A binder at this site has to reconcile two kinds of chemistry. The target, an AraC effector-binding domain-containing protein from Rothia, presents loops rich in proline, leucine and valine beside a helix bearing charged side chains. Covering the nonpolar surface also risks stripping water from nearby charges and backbone groups, which then need new partners.

The target sequence: MGQNKPYETALIEYGAFMVAGVTAPATETSDFGSWWERLYENLDEPGLAAVEKLQRVGVMMPDADDSGFTYTAGFIVPGGVKDVAALGLTGVMVPGSMYATVLVEGPILSGVPPLHIRKGFDYLANDFIPSKGWQPTGVCLEVYGPGEVTAKDYRLYLWQAVTGQEP

The starting design, an 87-residue minibinder: SNNYEGMTKRERLKKMAEEGEADSVLFGVNLMVEDVIEEMKKKGVDASEFEKKLEEIEDEKISDEEFEKKLKELYDEATKKLYKSYQ

Co-folded model of the target and the binder:
Amino acid sequence: MGQNKPYETALIEYGAFMVAGVTAPATETSDFGSWWERLYENLDEPGLAAVEKLQRVGVMMPDADDSGFTYTAGFIVPGGVKDVAALGLTGVMVPGSMYATVLVEGPILSGVPPLHIRKGFDYLANDFIPSKGWQPTGVCLEVYGPGEVTAKDYRLYLWQAVTGQEP
Amino acid sequence: SNNYEGMTKRERLKKMAEEGEADSVLFGVNLMVEDVIEEMKKKGVDASEFEKKLEEIEDEKISDEEFEKKLKELYDEATKKLYKSYQ
């Protein structure tokens, strides 16, 4: 009974942004925790201070042939390529888009994607987005909020890019 | 079952999490393992090995850190099996 809470959903508009992070090809069973481990291993003390208050995101960009995707663990950097270079990370430009969003709750483990995250993305793709007649573009985000990601009630927003107008 | 004051370890962890104890992370990880096992059963994927491993881990007298590590490893193994069944 406690697992029947309706999803909190929204449609938002967000401009293009640069992510400074670690990027590699991924699959649905990848150990995404390893991206985050490598990300923080690449930061010295000045780098850690520089990113302390930046927005953490996981970014999934579809491959050109739709055979898979690339995952980036990183930070939204307001200085763009300048901040990427200063941090010594890889830069990924995310185009401006409309996003269908959903809030999910649960702890984030360092292993494969947690079931509650998988279900949140499935809800967006199979229920929310189709119910509105929107067209997904393939870009997806995990938008991390404050607090410890391992907390049992940790709040995470999932974004899926859509064309919010006629296809 | 072997529990403290008639509680299973799962029930004790749930009570601790409800009281705002520092072990709320451990409670959450344990629930995630249970959720994956239940999803495996719903999808017709054999979960018996994971159920047995979870019960064994819950009976161990180990640190909270080692318990969490074992739960995370079990979670990873079970979800990989579950996700492969979706292909």
């Amino acid at each position: 009974m406690g697992q029947n809470k309706p999803y909190e959903t929204a449609l938002i508009e967000y401009g293009a942004f640069m992510v400074a992070g670690v990027t590699a090809p991924a699959t649905e069973t990848s150990d995404f925790g390893s991206w985050w481990e490598r990300l923080y291993e690449n930061l010295d003390e000045p780098g850690l201070a520089a990113v302390e208050k930046l927005q953490r995101v996981g970014v999934m960009m579809p491959d050109a042939d739709d055979s898979g995707f690339t995952y980036t663990a990183g930070f939204i950097v307001p200085g763009g390529v300048k901040d990427v270079a200063a941090l010594g990370l890889t830069g990924v430009m995310v185009p401006g888009s409309m996003y269908a969003t959903v809030l999910v709750e649960g702890p984030i483990l360092s292993g494969v994607p947690p079931l509650h995250i998988r279900k949140g993305f499935d809800y967006l793709a199979n229920d929310f987005i189709p119910s509105k007649g929107w067209q997904p573009t393939g870009v997806c985000l995990e938008v991390y909020g404050p607090g410890e990601v391992t907390a049992k009630d940790y709040r995470l927003y999932l974004w899926q890019a859509v064309t919010g107008q006629e296809p | 079952s072997n529990n403290y004051e008639g509680m299973t370890k799962r029930e004790r962890l749930k009570k601790m999490a409800e009281e705002g104890e520092a072990d709320s992370v451990l409670f959450g990880v344990n629930l995630m393992v249970e959720d994956v096992i239940e999803e495996m059963k719903k999808k017709g994927v054999d979960a018996s090995e994971f159920e047995k491993k979870l019960e064994e881990i819950e009976d161990e007298k180990i640190s909270d850190e080692e318990f969490e590590k074992k739960l995370k490893e079990l979670y990873d193994e079970a979800t990989k099996k579950l996700y492969k069944s979706y292909q």

The structures and binding effects described here are all computed, and none is measured. Each trial edits the current lead, which at first is the starting design.

## Trial 1: A17I and D76K

A17I enlarges a side chain in the binder's helix 1, and D76K reverses a charge in helix 4. The starting design has no reliable placement on the target, so neither original residue has assignable contacts. The pair is predicted to be a step back from the current lead. The variant cannot be placed reliably either, and the two edits' effects cannot be separated.

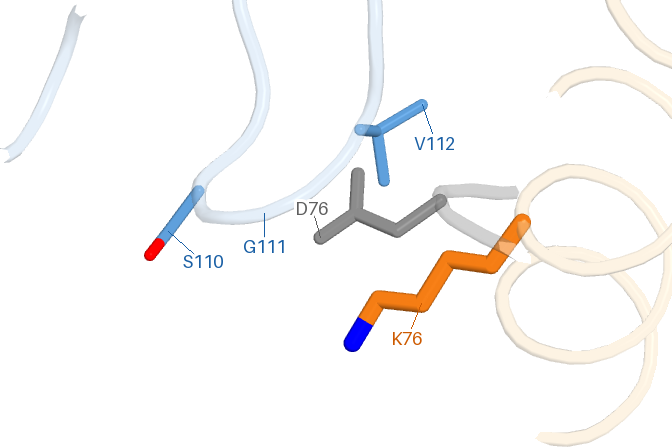
Binder edit D76K with target S110, G111 and V112, showing the old side chain in gray, the new one in orange and target residues in blue. Each close-up shows one of several predicted models, with close polar atoms joined by dashes; only those that persist from model to model count as bonds in the text.

## Trial 2: S24Y

S24, a binder loop residue with no established partner, becomes a much larger tyrosine. Following S24Y, the binder is predicted to bind more weakly. The docking is too uncertain to say why, and serine stays.

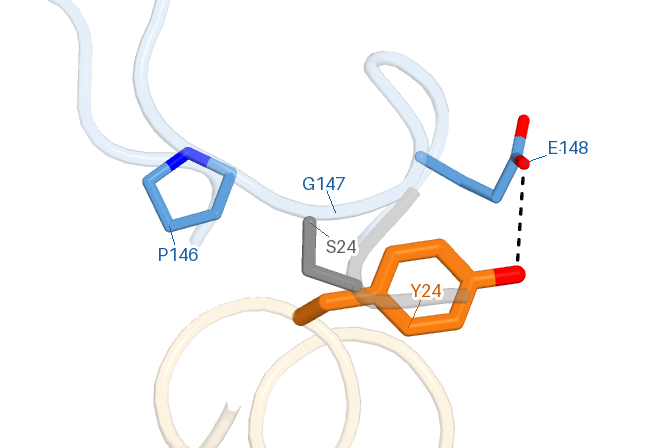
S24Y with target P146, G147 and E148, the old binder superimposed on the new pose.

## Trial 3: V29F

In the binder's helix 2, V29, whose contacts are undefined, gives way to phenylalanine. The variant's modelled binding roughly parallels that of the current lead. The extra nonpolar surface brings no well-defined interface, and the edit is not kept.

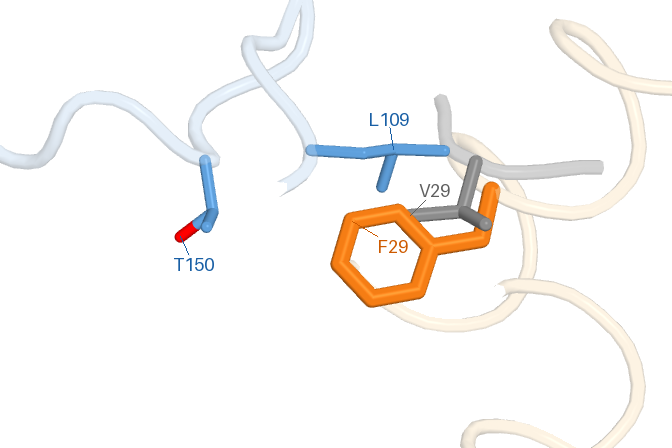
V29F with target L109 and T150.

## Trial 4: E39Q

E39Q removes a negative charge from helix 2 while nearly preserving the side chain's shape; the glutamate has no dependable contacts in the current lead. If the binder acquires E39Q, the complex is expected to be less stable. The charge may matter, though neither model is firm enough to identify a partner. Glutamate stays.

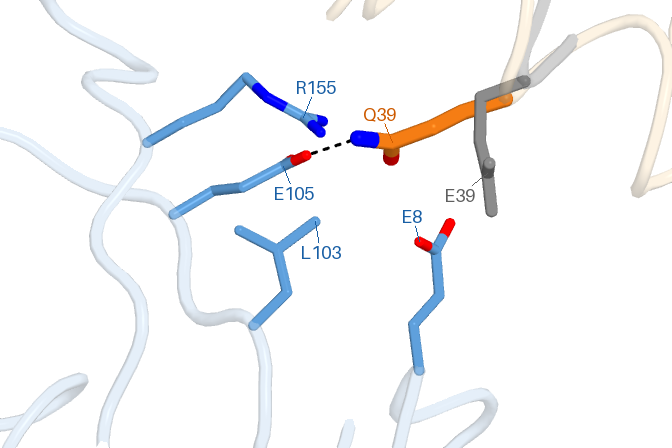
E39Q with target E8, L103, E105 and R155, the old binder overlaid on the new pose.

## Trial 5: L82K

Binder L82, in helix 4 and without a known target contact, becomes lysine. The predicted effect on binding is unfavorable, so leucine remains. A charge could disturb nonpolar packing here, but the unresolved docking leaves that a guess.

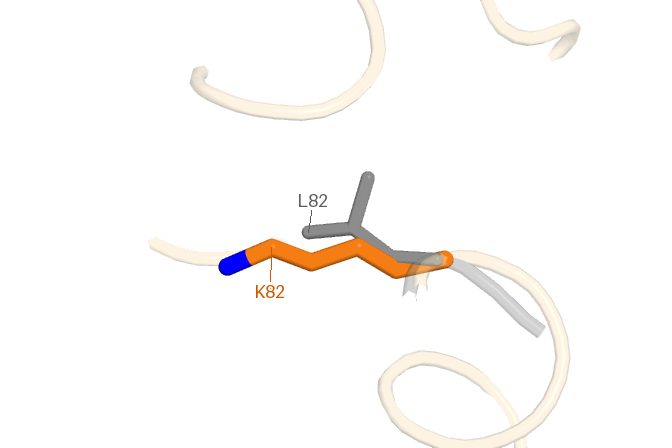
L82K with the old binder superimposed on the new pose and no target residue near enough to draw.

## Trial 6: S24A and M32R

S24A removes a hydroxyl from the binder's loop, while M32R puts a positive charge in helix 2. Neither original residue can be located against the target. With both in place, the target is predicted to be engaged less well than by the current lead. No trustworthy contacts emerge to apportion the loss, and both edits are dropped.

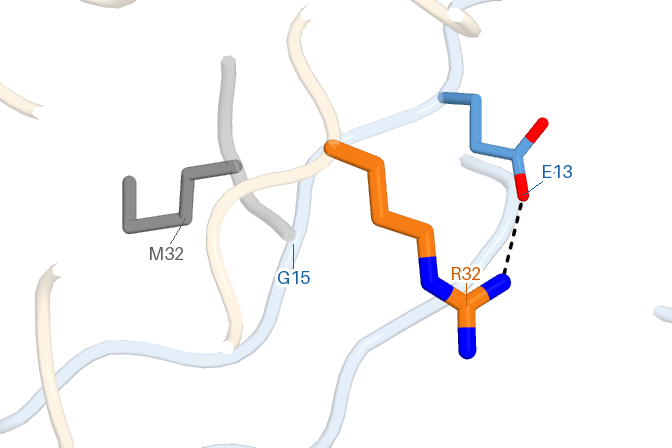
M32R with target E13 and G15, the old binder overlaid on the new pose.

## Trial 7: E39W

Binder E39, its partners undetermined, now becomes a bulky tryptophan. The computed result is a regression from the current lead, again without a credible binding geometry. Glutamine and tryptophan differ greatly in size, so their shared loss of negative charge is a plausible cause.

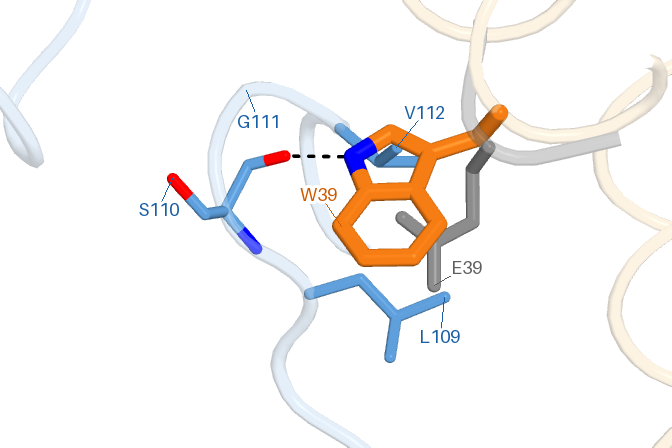
E39W with target L109, S110, G111 and V112, the old binder superimposed on the new pose.

## Trial 8: V25F

V25F adds an aromatic ring early in helix 2, where the valine has no assignable contacts. Following this edit, the binder is expected to bind about as strongly as before. Its placement remains ambiguous, and valine is retained.

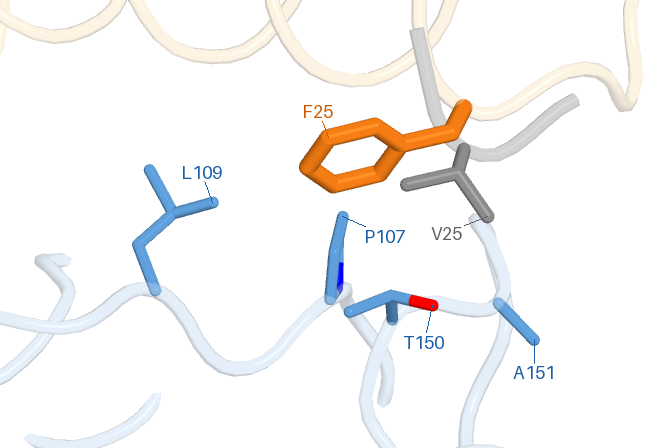
V25F with target P107, L109, T150 and A151.

## Trial 9: T79M

In helix 4, binder T79, whose target neighbors are uncertain, becomes a longer, flexible methionine. The variant underperforms the current lead in predicted binding. The longer side chain may be hard to accommodate, though no reliable contacts show this. The starting design remains the current lead.

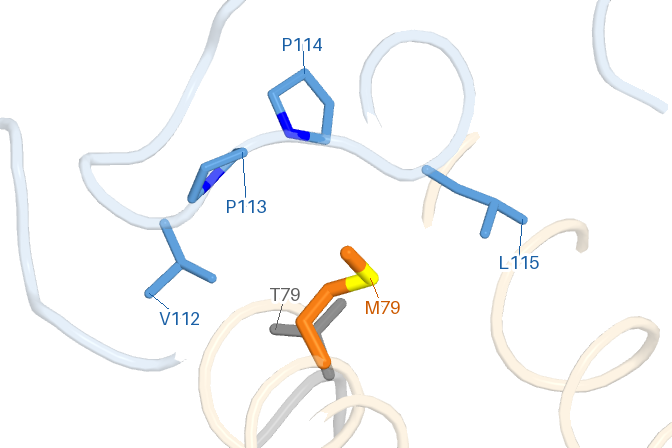
T79M with target V112, P113, P114 and L115.

## Trial 10: D76N

Binder D76, with no established partner, exchanges its carboxylate for a neutral amide of similar size. Once the binder acquires D76N, the complex is predicted to be more stable, and this variant becomes the current lead.

The binder now docks in a well-defined way, with N76 hydrogen-bonded to the backbone of target V112. Asparagine can donate a hydrogen bond as well as accept one, which ionized aspartate cannot, and it probably costs less to bury against this largely nonpolar loop.

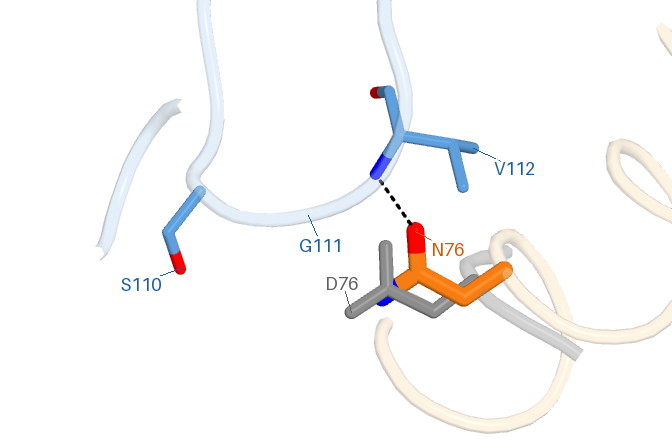
D76N with target S110, G111 and V112.

## Trial 11: L31Y and L82W

Two binder leucines become aromatic: L31 in helix 2, which grazes target K152, and L82 in helix 4, which just reaches target L115. The combination is computed to be strongly unfavorable and is discarded. The defined docking is lost. Either ring might crowd the interface or disturb the binder's own helix packing, but the paired test cannot tell which is responsible.

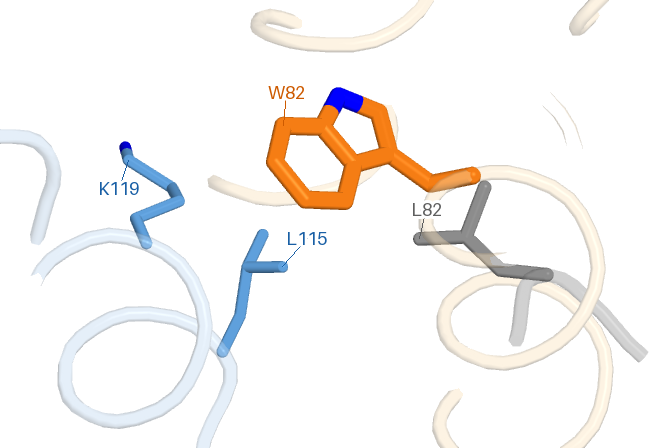
L82W with target L115 and K119.

## Trial 12: N76L

Leucine replaces binder N76, which hydrogen-bonds to the backbone of target V112. With N76L in place, modelled engagement is far worse than for the current lead, and the binder can no longer be positioned with confidence. Leucine is similar in size, but its side chain cannot hydrogen-bond. This suggests that the amide itself matters, beyond the removal of aspartate's charge, and N76 stays.

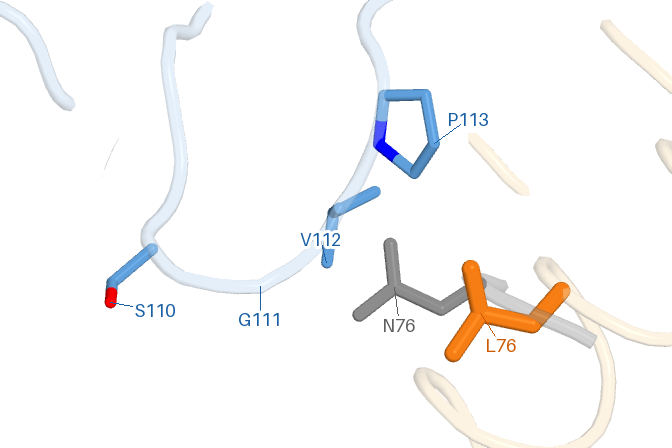
N76L with target S110, G111, V112 and P113.

## Trial 13: E39R

In the current lead, binder E39 lies against target L115 and K119 and forms a salt bridge with the lysine. Changing it to arginine gives a large predicted regression, with no dependable docking. Arginine would replace an attraction to K119 with a repulsion. The results for glutamine and tryptophan fit the same preference for an acid, although they come from the starting background. E39 is kept.

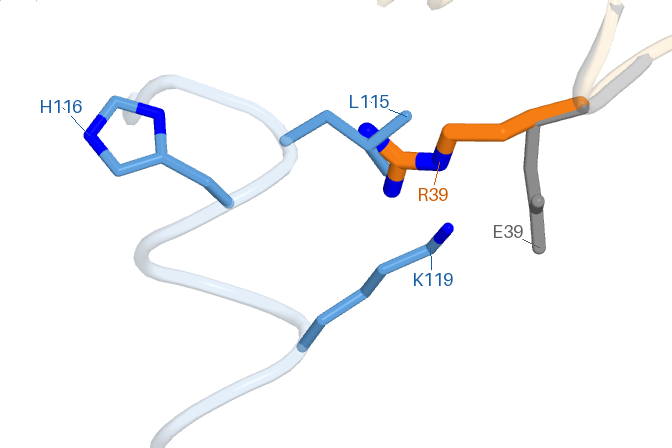
E39R with target L115, H116 and K119, the variant superimposed on the earlier design's pose.

## Trial 14: T79A

Binder T79, which rests against target V112, is trimmed to alanine. Following T79A, the binder is predicted to bind far more strongly, and the edit joins D76N in the current lead.

A79 only brushes V112, but the interface shifts around it. Binder Y75 gains packing against target S110 and a hydrogen bond to the P113 backbone, while binder D23 gains a salt bridge to target K152. In exchange, binder M32 leaves target P107 and P114, and binder V36 leaves target L115. The smaller residue probably lets helix 4 settle better against the loop, consistent with methionine's poorer showing. Alanine's greater helix propensity than threonine may also help.

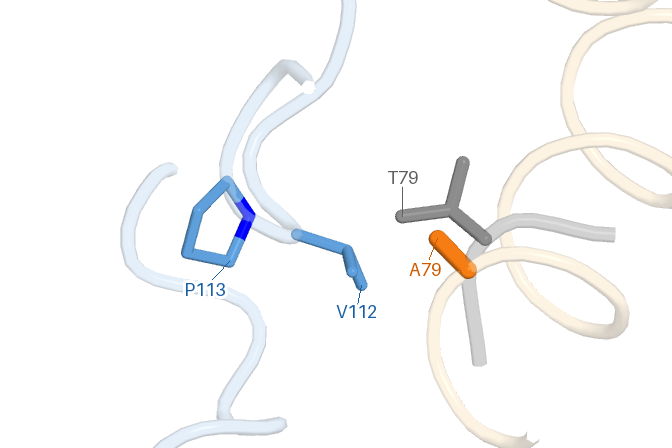
T79A with target V112 and P113.

## Trial 15: G28Q and Y86W

Binder G28, in helix 2 and in glancing contact with target L109, becomes glutamine. Binder Y86, in the terminal loop against target R118, becomes tryptophan. The variant outperforms the current lead in predicted binding, and both edits are kept.

Q28 packs against target K152. W86 spreads across target L115, R118, K119 and D122 and hydrogen-bonds to D122, while binder Q87 loses its hydrogen bond to target E28. An indole plausibly suits this helix because it can cover the aliphatic parts of long charged side chains while offering an NH to an acid. Neither edit is tested alone, however, so the gain belongs to the pair.

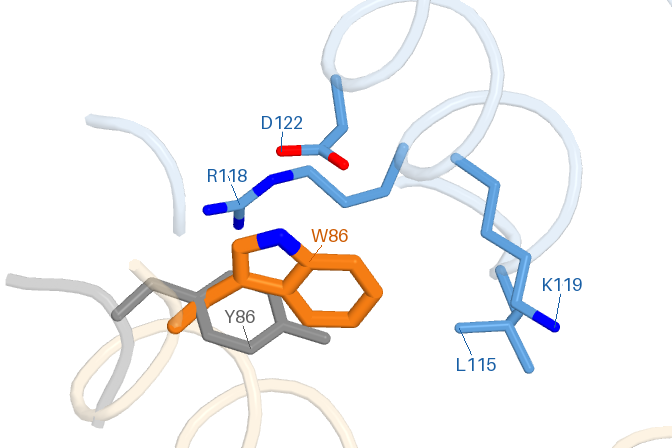
Y86W with target L115, R118, K119 and D122.

## What the target wants

The best-ranked design carries G28Q, D76N, T79A and Y86W, and its predicted binding is far better than that of the start.

Its sequence: SNNYEGMTKRERLKKMAEEGEADSVLFQVNLMVEDVIEEMKKKGVDASEFEKKLEEIEDEKISDEEFEKKLKELYNEAAKKLYKSWQ

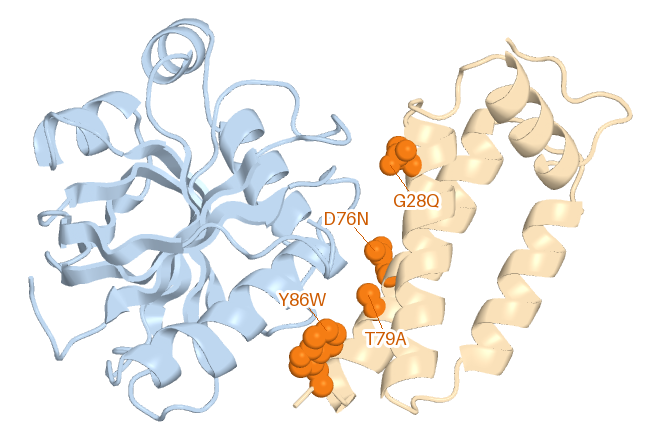
The whole final complex, with the target pale blue, the binder pale orange and side chains that differ from the start as orange spheres.

The predictions favor a binder whose helix 4 meets the target loop with hydrogen-bonding side chains at 75, 76 and 83 and a small residue at 79. In the final model, binder N76 hydrogen-bonds to target S110 and packs against V112, while binder Y75 and Y83 both hydrogen-bond to the backbone of target P113 and L115. Binder K80 and K84 extend the contact to target T29.

Around this center, the models favor complementary charges, with binder E39 paired to target K119 and binder D23 to target K152. Nonpolar binder residues V29 and M32 cover target L109, and glutamine at 28 together with tryptophan at 86 adds packing. The roles of binder D23, Y75, K80, Y83 and K84 rest on modelled contacts alone, since none is varied.

The predictions argue against giving up the acid at binder position 39, replacing the amide at 76 with an acid or a hydrocarbon, lengthening the side chain at 79, placing tyrosine at 24 or lysine at 82, or making 31 and 82 aromatic together.